Researcher: The target is the T6SS immunity protein Tdi1 C-terminal domain-containing protein from Micromonosporaceae.

Target sequence: MQLTKTFTDEQYARALESWAWLDLAGRKPVFTSLFGDVFLAGTDGVSYLDVIEGRLLTAVWPTGADLEASLNTEEGEDRYLLGGLALGAQARGLTLGPDQVFTFMPPPVLGGKVGLETIEVADFVMAVDIAGQIHDQVRAMPPGASINIKIA

Starting minibinder: SRLERLLRELARELRRAGVSEEDIEFIIRFIRSMIREFQRPGETEEEFQRRLDRELERMERDDPDAYPSLTLRLGNGSKVVIHLATEEDLEQ

Here is the predicted structure of the unmutated complex.
């Protein structure tokens, strides 16, 4: 099973727009997990944007060869590519079009479960940009938020 | 139910604002998934829907600025404001 995808430069720019509160300068997106996590090349190595946790892990792999070696292990596939969840999504009959990724609904940042039953298919740009907007807003919120549905 | 009426009205308004059907579907699924997380173990669908209707009615009367909110900007620049509730608010 192919566990990575690529998108256009425009798709990456739009998807990462809401993640500008992280130190993305000087890093270029090169590919993603099937769940929209982004691998970014820079002069310090390859960094990893974890869209579930809303964190940038900087320079995790000093070289592209180190990255490739890591992702060719069972542990690396599971940790950074969510390989077990990807196989589970496939077993549920979920498929991805060229512009789509798996996502968790509701988003884990809002208390949603990371698991097979919450996986859905969504557009890459929308899913990742919305996740960034939520993380940016939630990181400043007090715990114990209320849900009201209001149309603006 | 009040929720289904609200969601249909939201979809209509987003459509009038020029939001794509794909973005509308995403937002509707998002809202439904958030609300379903507040159903309690053992609560029947009827019990949950009644509790939810009471909470939605109360929120219509309350000052919206009294609740924390999440603002989402859609691809065409439209904004959806979702007020967040604690588990405690829904347990009543």
């Amino acid at each position: 099973m192919q566990l990575t995808k690529t998108f256009t430069d425009e798709q990456y720019a739009r998807a990462l727009e809401s993640w500008a509160w992280l130190d993305l300068a000087g890093r270029k997106p090169v590919f993603t997990s099937l769940f929209g996590d982004v691998f970014l090349a820079g002069t310090d190595g390859v960094s990893y944007l974890d869209v579930i946790e809303g964190r940038l892990l900087t320079a995790v792999w000093p070289t592209g060869a180190d990255l490739e070696a890591s992702l060719n292990t069972e542990e690396g596939e599971d940790r950074y590519l969510l390989g077990g969840l990807a196989l589970g999504a496939q077993a549920r009959g979920l498929t991805l079009g060229p512009d789509q990724v798996f996502t968790f609904m509701p988003p884990p940042v809002l208390g949603g479960k990371v698991g097979l039953e919450t996986i859905e298919v969504a557009d890459f740009v929308m899913a990742v940009d919305i996740a960034g907007q939520i993380h940016d807003q939630v990181r400043a919120m007090p715990p114990g938020a209320s849900i009201n549905i209001k149309i603006a | 139910s009040r929720l289904e009426r609200l969601l249909r009205e939201l979809a209509r308004e987003l459509r009038r604002a020029g939001v794509s059907e794909e973005d509308i579907e995403f937002i509707i699924r998002f809202i439904r998934s958030m609300i379903r997380e507040f159903q309690r173990p053992g609560e029947t669908e009827e019990e949950f829907q009644r509790r939810l209707d009471r909470e939605l009615e109360r929120m219509e009367r309350d000052d919206p600025d009294a609740y924390p909110s999440l603002t989402l900007r859609l691809g065409n620049g439209s904004k959806v404001v979702i007020h967040l509730a604690t588990e405690e608010d829904l347990e009543q």

Modeller: Every binding outcome here, like every structure, comes from prediction rather than measurement.

Researcher: What happens on mutating the binder's phenylalanine 30 to arginine, in helix 2?

Modeller: It ranks far worse, so the starting design remains the baseline. Phe30 rests against the target's Met105, Pro107, Leu110 and Ile134, whereas the arginine variant cannot be placed reliably. This hydrophobic patch probably cannot accommodate a buried charge.

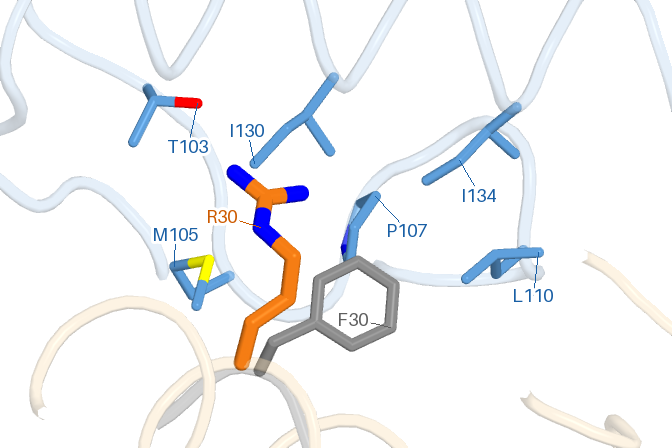
Phenylalanine 30 to arginine, with the old side chain gray, the new one orange and target residues, including Met105, Pro107 and Leu110, blue. Here and below, any dashes link polar atoms that lie close in one sampled model; the text counts only contacts that most of the models share.

Researcher: And valine 81 to glutamine, in strand 2?

Modeller: The ranking hardly moves, and valine stays. Val81 lies against the target's Ala152, which glutamine only grazes, and the binder's Pro64 loses contact with target Lys150. Neither contact seems to contribute much.

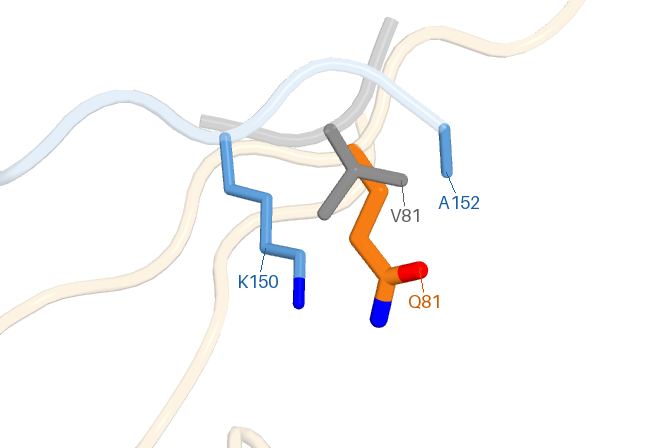
Valine 81 to glutamine, with target Lys150 and Ala152.

Researcher: What about histidine 83 to phenylalanine, on the same strand?

Modeller: Predicted binding is about the same, so histidine remains. His83 touches the target's Asn148 and Lys150 and shares a backbone hydrogen bond with Asn148. Phenylalanine trades these for contact with target Ala152, and binder Pro64 again leaves Lys150. The target's terminal loop appears to accept alternative arrangements.

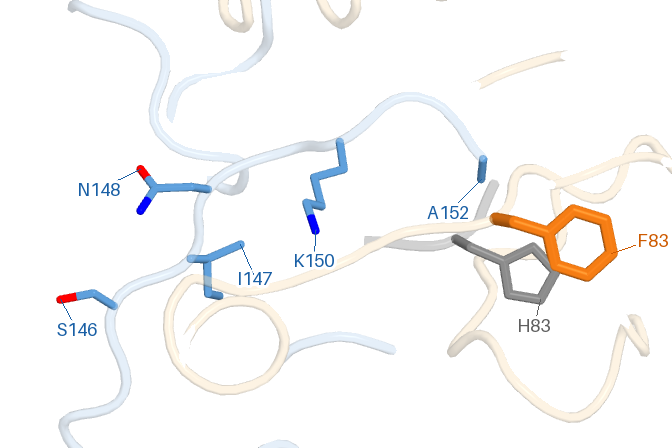
Histidine 83 to phenylalanine, with target Asn148, Lys150 and Ala152.

Researcher: How does phenylalanine 30 to methionine fare?

Modeller: It ranks better and becomes the baseline. Methionine keeps the target's Met105 and Pro107 but gives up Leu110 and Ile134. Elsewhere, binder Met59 gains a backbone hydrogen bond to target Lys150 and binder Leu90 meets target Asn148, while the binder's Met34 and Pro64 lose target Pro106 and Lys150, respectively. A flexible hydrophobic chain may fit more easily than the ring, without the cost of arginine's charge.

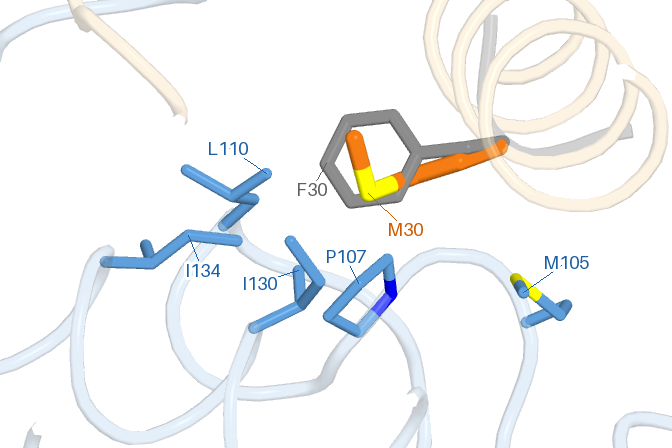
Phenylalanine 30 to methionine, with target Met105, Pro107, Leu110 and Ile134.

Researcher: The next step is leucine 74 to asparagine, in strand 1. What does it do?

Modeller: The predicted effect is strongly negative, and leucine stays. Leu74 only brushes the target's Met126 and Ile130, yet asparagine leaves no dependable binding arrangement. Such light contacts hardly explain this; leucine may help hold the binder's own fold together.

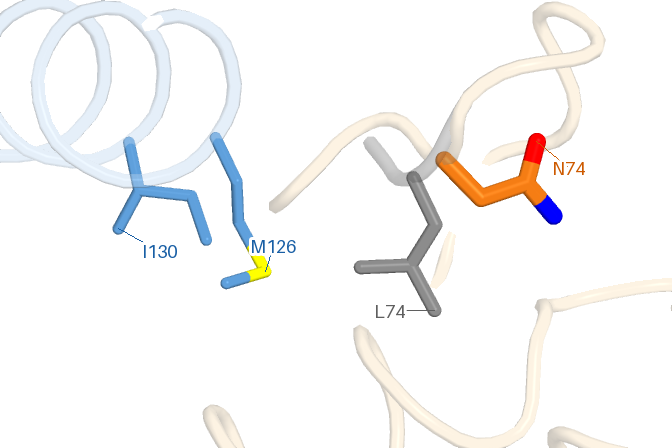
Leucine 74 to asparagine, with target Met126 and Ile130.

Researcher: And next door, arginine 73 to proline?

Modeller: This is expected to be a much weaker binder and is dropped. In the baseline, Arg73 forms a salt bridge with the target's Glu17 and a backbone hydrogen bond to its Gln133. With proline, the complex becomes uncertain. Proline lacks both the charge and the backbone amide hydrogen, and it can distort strands, so several causes are plausible.

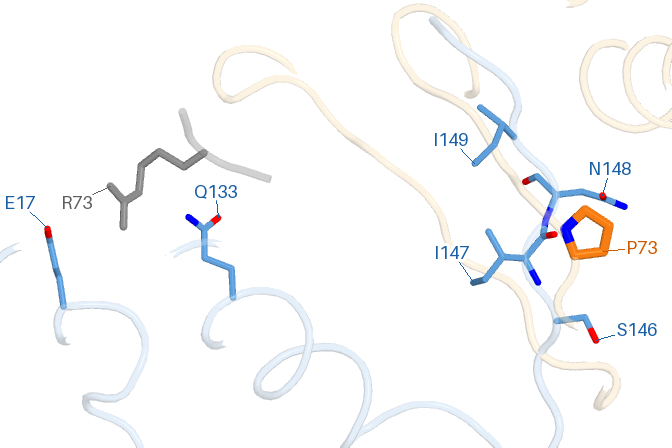
Arginine 73 to proline, overlaid on the earlier design's pose, with target Glu17 and Gln133.

Researcher: What comes of threonine 71 to glutamine, also in strand 1?

Modeller: It ranks level with the baseline, which is retained. Both residues hydrogen-bond to the target's Gln137 through their backbone, which probably explains why the side chain matters little.

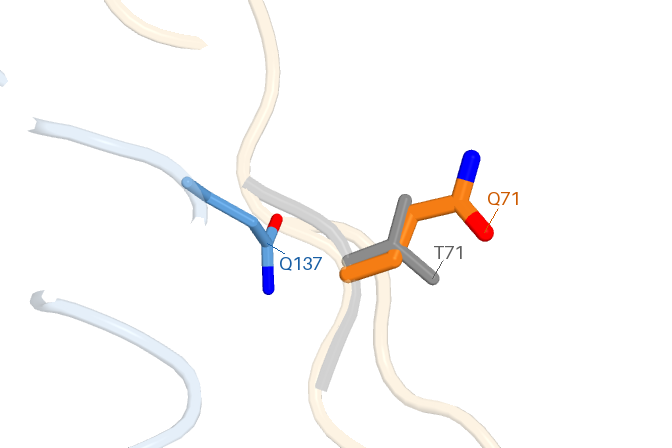
Threonine 71 to glutamine, with target Gln137.

Researcher: How about serine 33 to alanine, in helix 2?

Modeller: The predicted effect is neutral, and serine stays. Either small residue sits against the target's Met105 and Pro106, suggesting that the hydroxyl is dispensable.

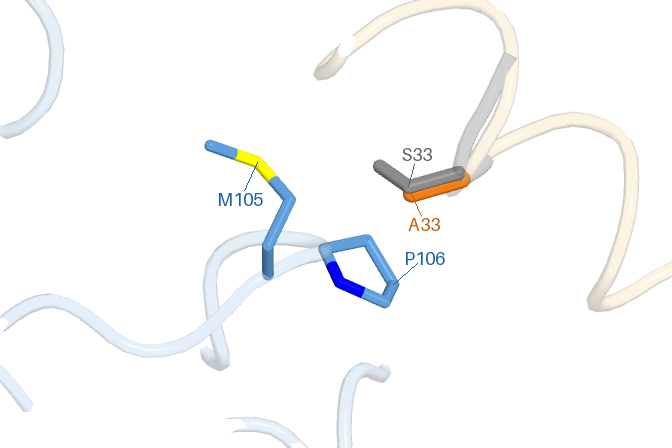
Serine 33 to alanine, with target Met105 and Pro106.

Researcher: What does glutamate 55 to leucine do in helix 3?

Modeller: The variant is predicted to bind much more tightly and becomes the baseline. Neither residue contacts the target consistently, so the effect looks indirect. Binder Ile31 now meets target Ile151, binder Arg73 rests on target Gln133, and binder His83 pairs its backbone with that of target Lys150. Leucine suits helices and may improve the binder's internal packing, though the contacts do not establish this.

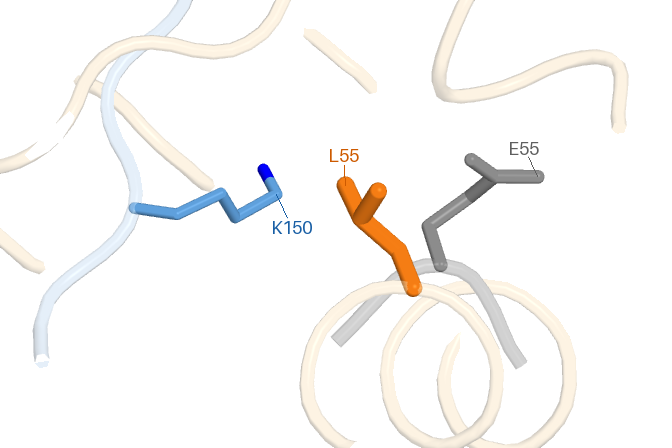
Glutamate 55 to leucine, with target Lys150.

Researcher: And isoleucine 35 to alanine, in helix 2?

Modeller: The predicted effect is positive, so this mutation joins the baseline. Both residues only skim the target's Ile149, while binder Leu72 gains contact with target Ile130. Alanine is smaller and favors helices more than isoleucine does, which may let the binder settle more comfortably.

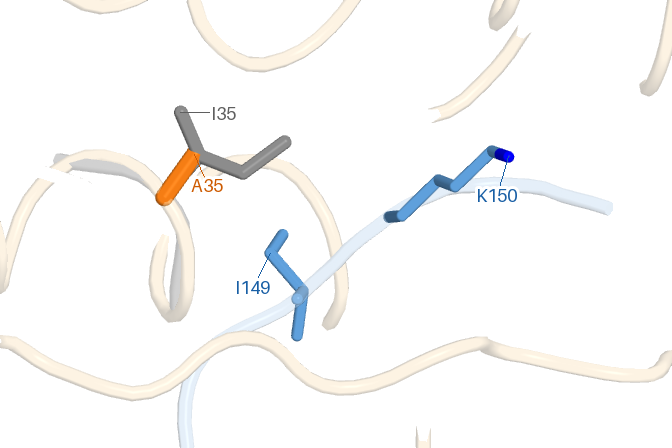
Isoleucine 35 to alanine, with target Ile149 and Lys150.

Researcher: On that same helix, what about phenylalanine 26 to valine?

Modeller: It ranks far worse, and phenylalanine stays. The ring spans the target's Met105, Ala122, Met126, Ala127 and Ile130, whereas valine reaches only Met126. Binder Arg29 also loses its hydrogen bond to the backbone of target Val121, and the binder's Ser33 and Leu72 part from target Met105 and Ile130, respectively. Valine is hydrophobic but apparently too short to anchor this broad patch.

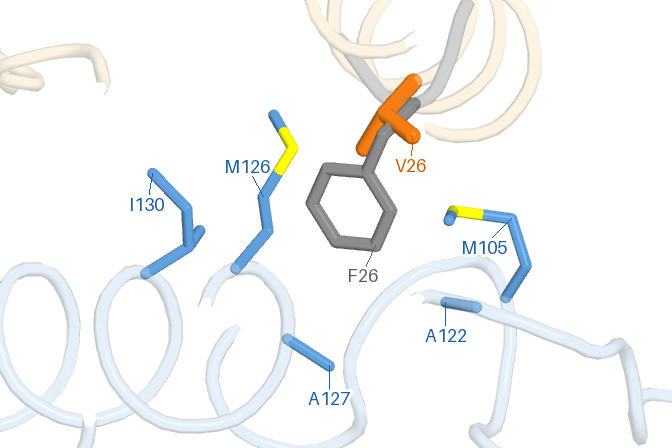
Phenylalanine 26 to valine, with target Met105, Ala122, Met126 and Ile130.

Researcher: What follows from leucine 84 to alanine, in the loop after strand 2?

Modeller: It is predicted to bind more weakly and is not kept. Leu84 nestles against the target's Met141, Ile147 and Asn148, while alanine merely grazes its Ser146. The binder shifts, and its His83 gains a backbone hydrogen bond with target Asn148, seemingly too little to replace the lost packing.

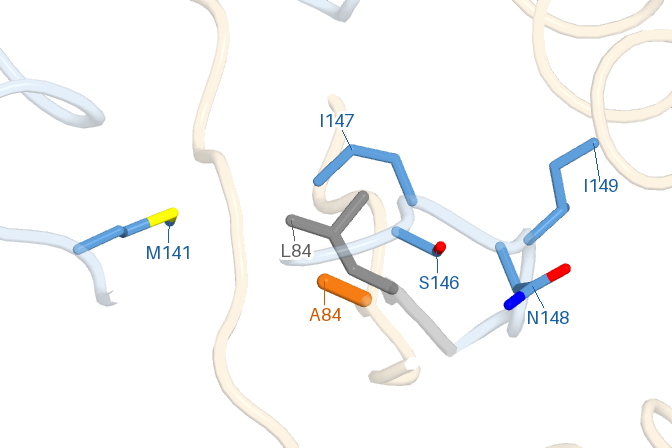
Leucine 84 to alanine, with target Met141, Ser146, Ile147 and Asn148.

Researcher: How does methionine 59 to lysine, in helix 3, compare?

Modeller: It ranks worse, so methionine remains. Met59 lightly touches the target's Ile149, and lysine instead brushes its Lys150. Neighboring positive charges or poorer packing within the binder could be responsible, but these faint contacts leave the cause open.

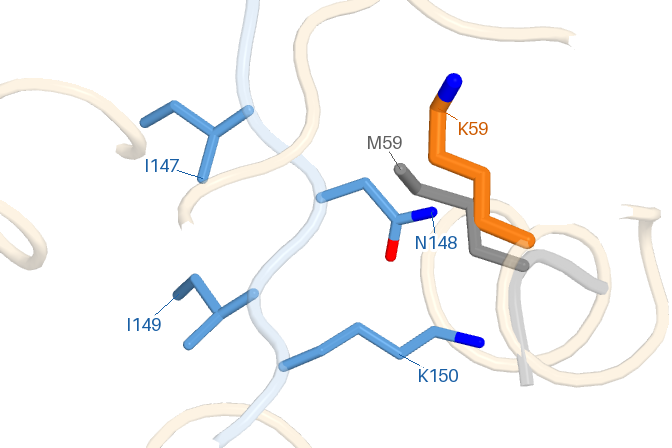
Methionine 59 to lysine, with target Ile149 and Lys150.

Researcher: And leucine 70 to serine, in strand 1?

Modeller: A much weaker binder is expected, and the baseline stands. Leu70 fits among the target's Leu110, Ile134, Gln137 and Met141. Serine offers only a hydrogen bond to Gln137, probably a poor exchange for covering this largely hydrophobic surface.

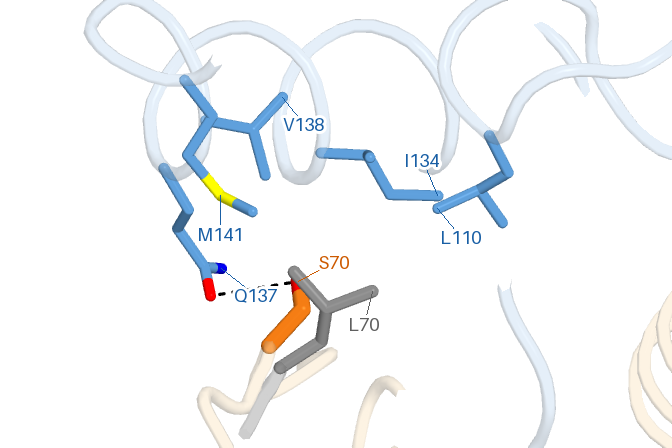
Leucine 70 to serine, with target Leu110, Ile134, Gln137 and Met141.

Researcher: What is the effect of valine 81 to isoleucine?

Modeller: Predicted binding is essentially unchanged, and valine stays. Both make only glancing contact with the target's Lys150, Ile151 and Ala152. Together with the glutamine step, this suggests a tolerant position.

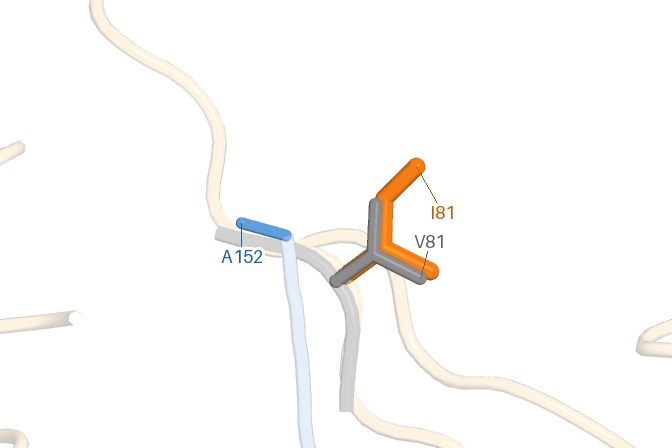
Valine 81 to isoleucine, with target Ala152.

Researcher: What about histidine 83 to leucine?

Modeller: It ranks about the same and is not adopted. In this baseline, His83 only skims the target's Ile149 and Lys150, while leucine makes a backbone hydrogen bond with Lys150. As with phenylalanine, the contacts change without an evident benefit.

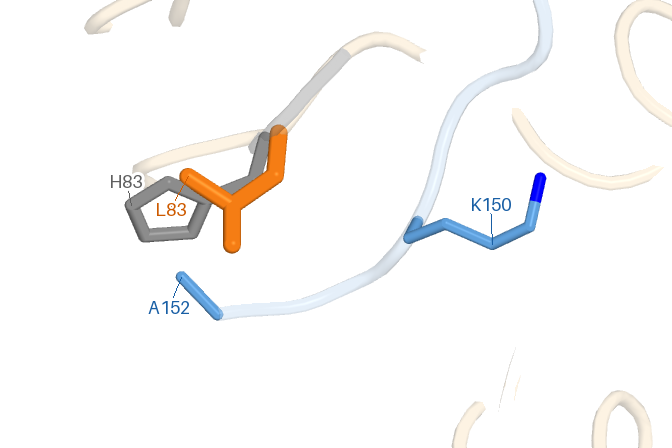
Histidine 83 to leucine, with target Lys150 and Ala152.

Researcher: And leucine 56 to valine, in helix 3?

Modeller: The predicted effect is negligible, so leucine remains. Leu56 just reaches the target's Ile149 and Lys150, and valine has no lasting contact, suggesting there is little to lose.

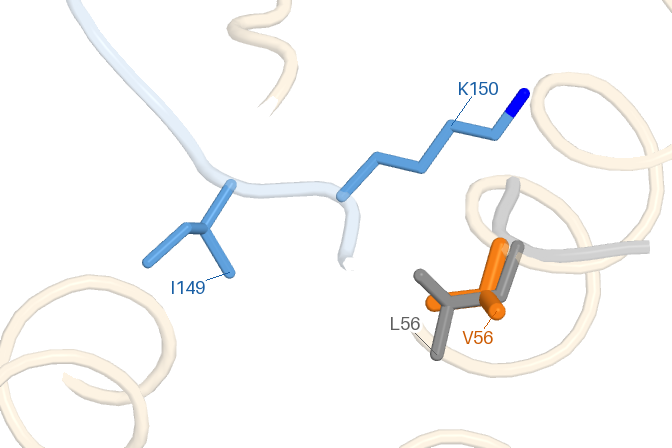
Leucine 56 to valine, with target Ile149 and Lys150.

Researcher: Which design ranks best overall?

Modeller: The one combining phenylalanine 30 to methionine, glutamate 55 to leucine and isoleucine 35 to alanine. It ranks far better than the start, and its interface is predicted with confidence.

Final sequence: SRLERLLRELARELRRAGVSEEDIEFIIRMIRSMAREFQRPGETEEEFQRRLDRLLERMERDDPDAYPSLTLRLGNGSKVVIHLATEEDLEQ

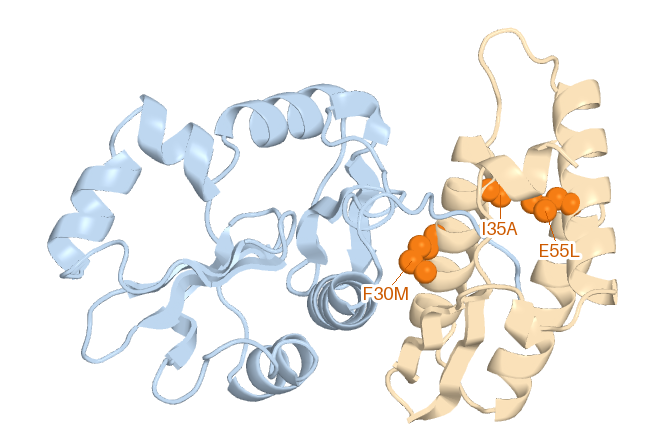
The final complex, with the target pale blue, the binder pale orange and side chains that differ from the start as orange spheres.

Researcher: What does this target want from a binder?

Modeller: The predictions favor hydrophobic side chains matched to each patch. On the binder, that means a large ring at 26 over target Met126 and Ile130, flexible methionine at 30 against target Met105 and Pro107, and leucines at 70 and 84 around target Met141. Polar contacts accompany them: binder Arg29 forms a salt bridge with target Glu120, and the binder's backbone at 71, 73 and 85 bonds to target Gln137, Gln133 and Asn148, respectively.

Where the binder makes little direct contact, the predictions prefer leucine at 55 and 74, alanine at 35 and methionine at 59, possibly to support its fold. Positions 33, 56, 71, 81 and 83 tolerate the mutations tried. The predictions argue against shrinking 26 or 84, placing small polar residues at 70 or 74, adding positive charge at 30 or 59, and putting proline into the strand at 73.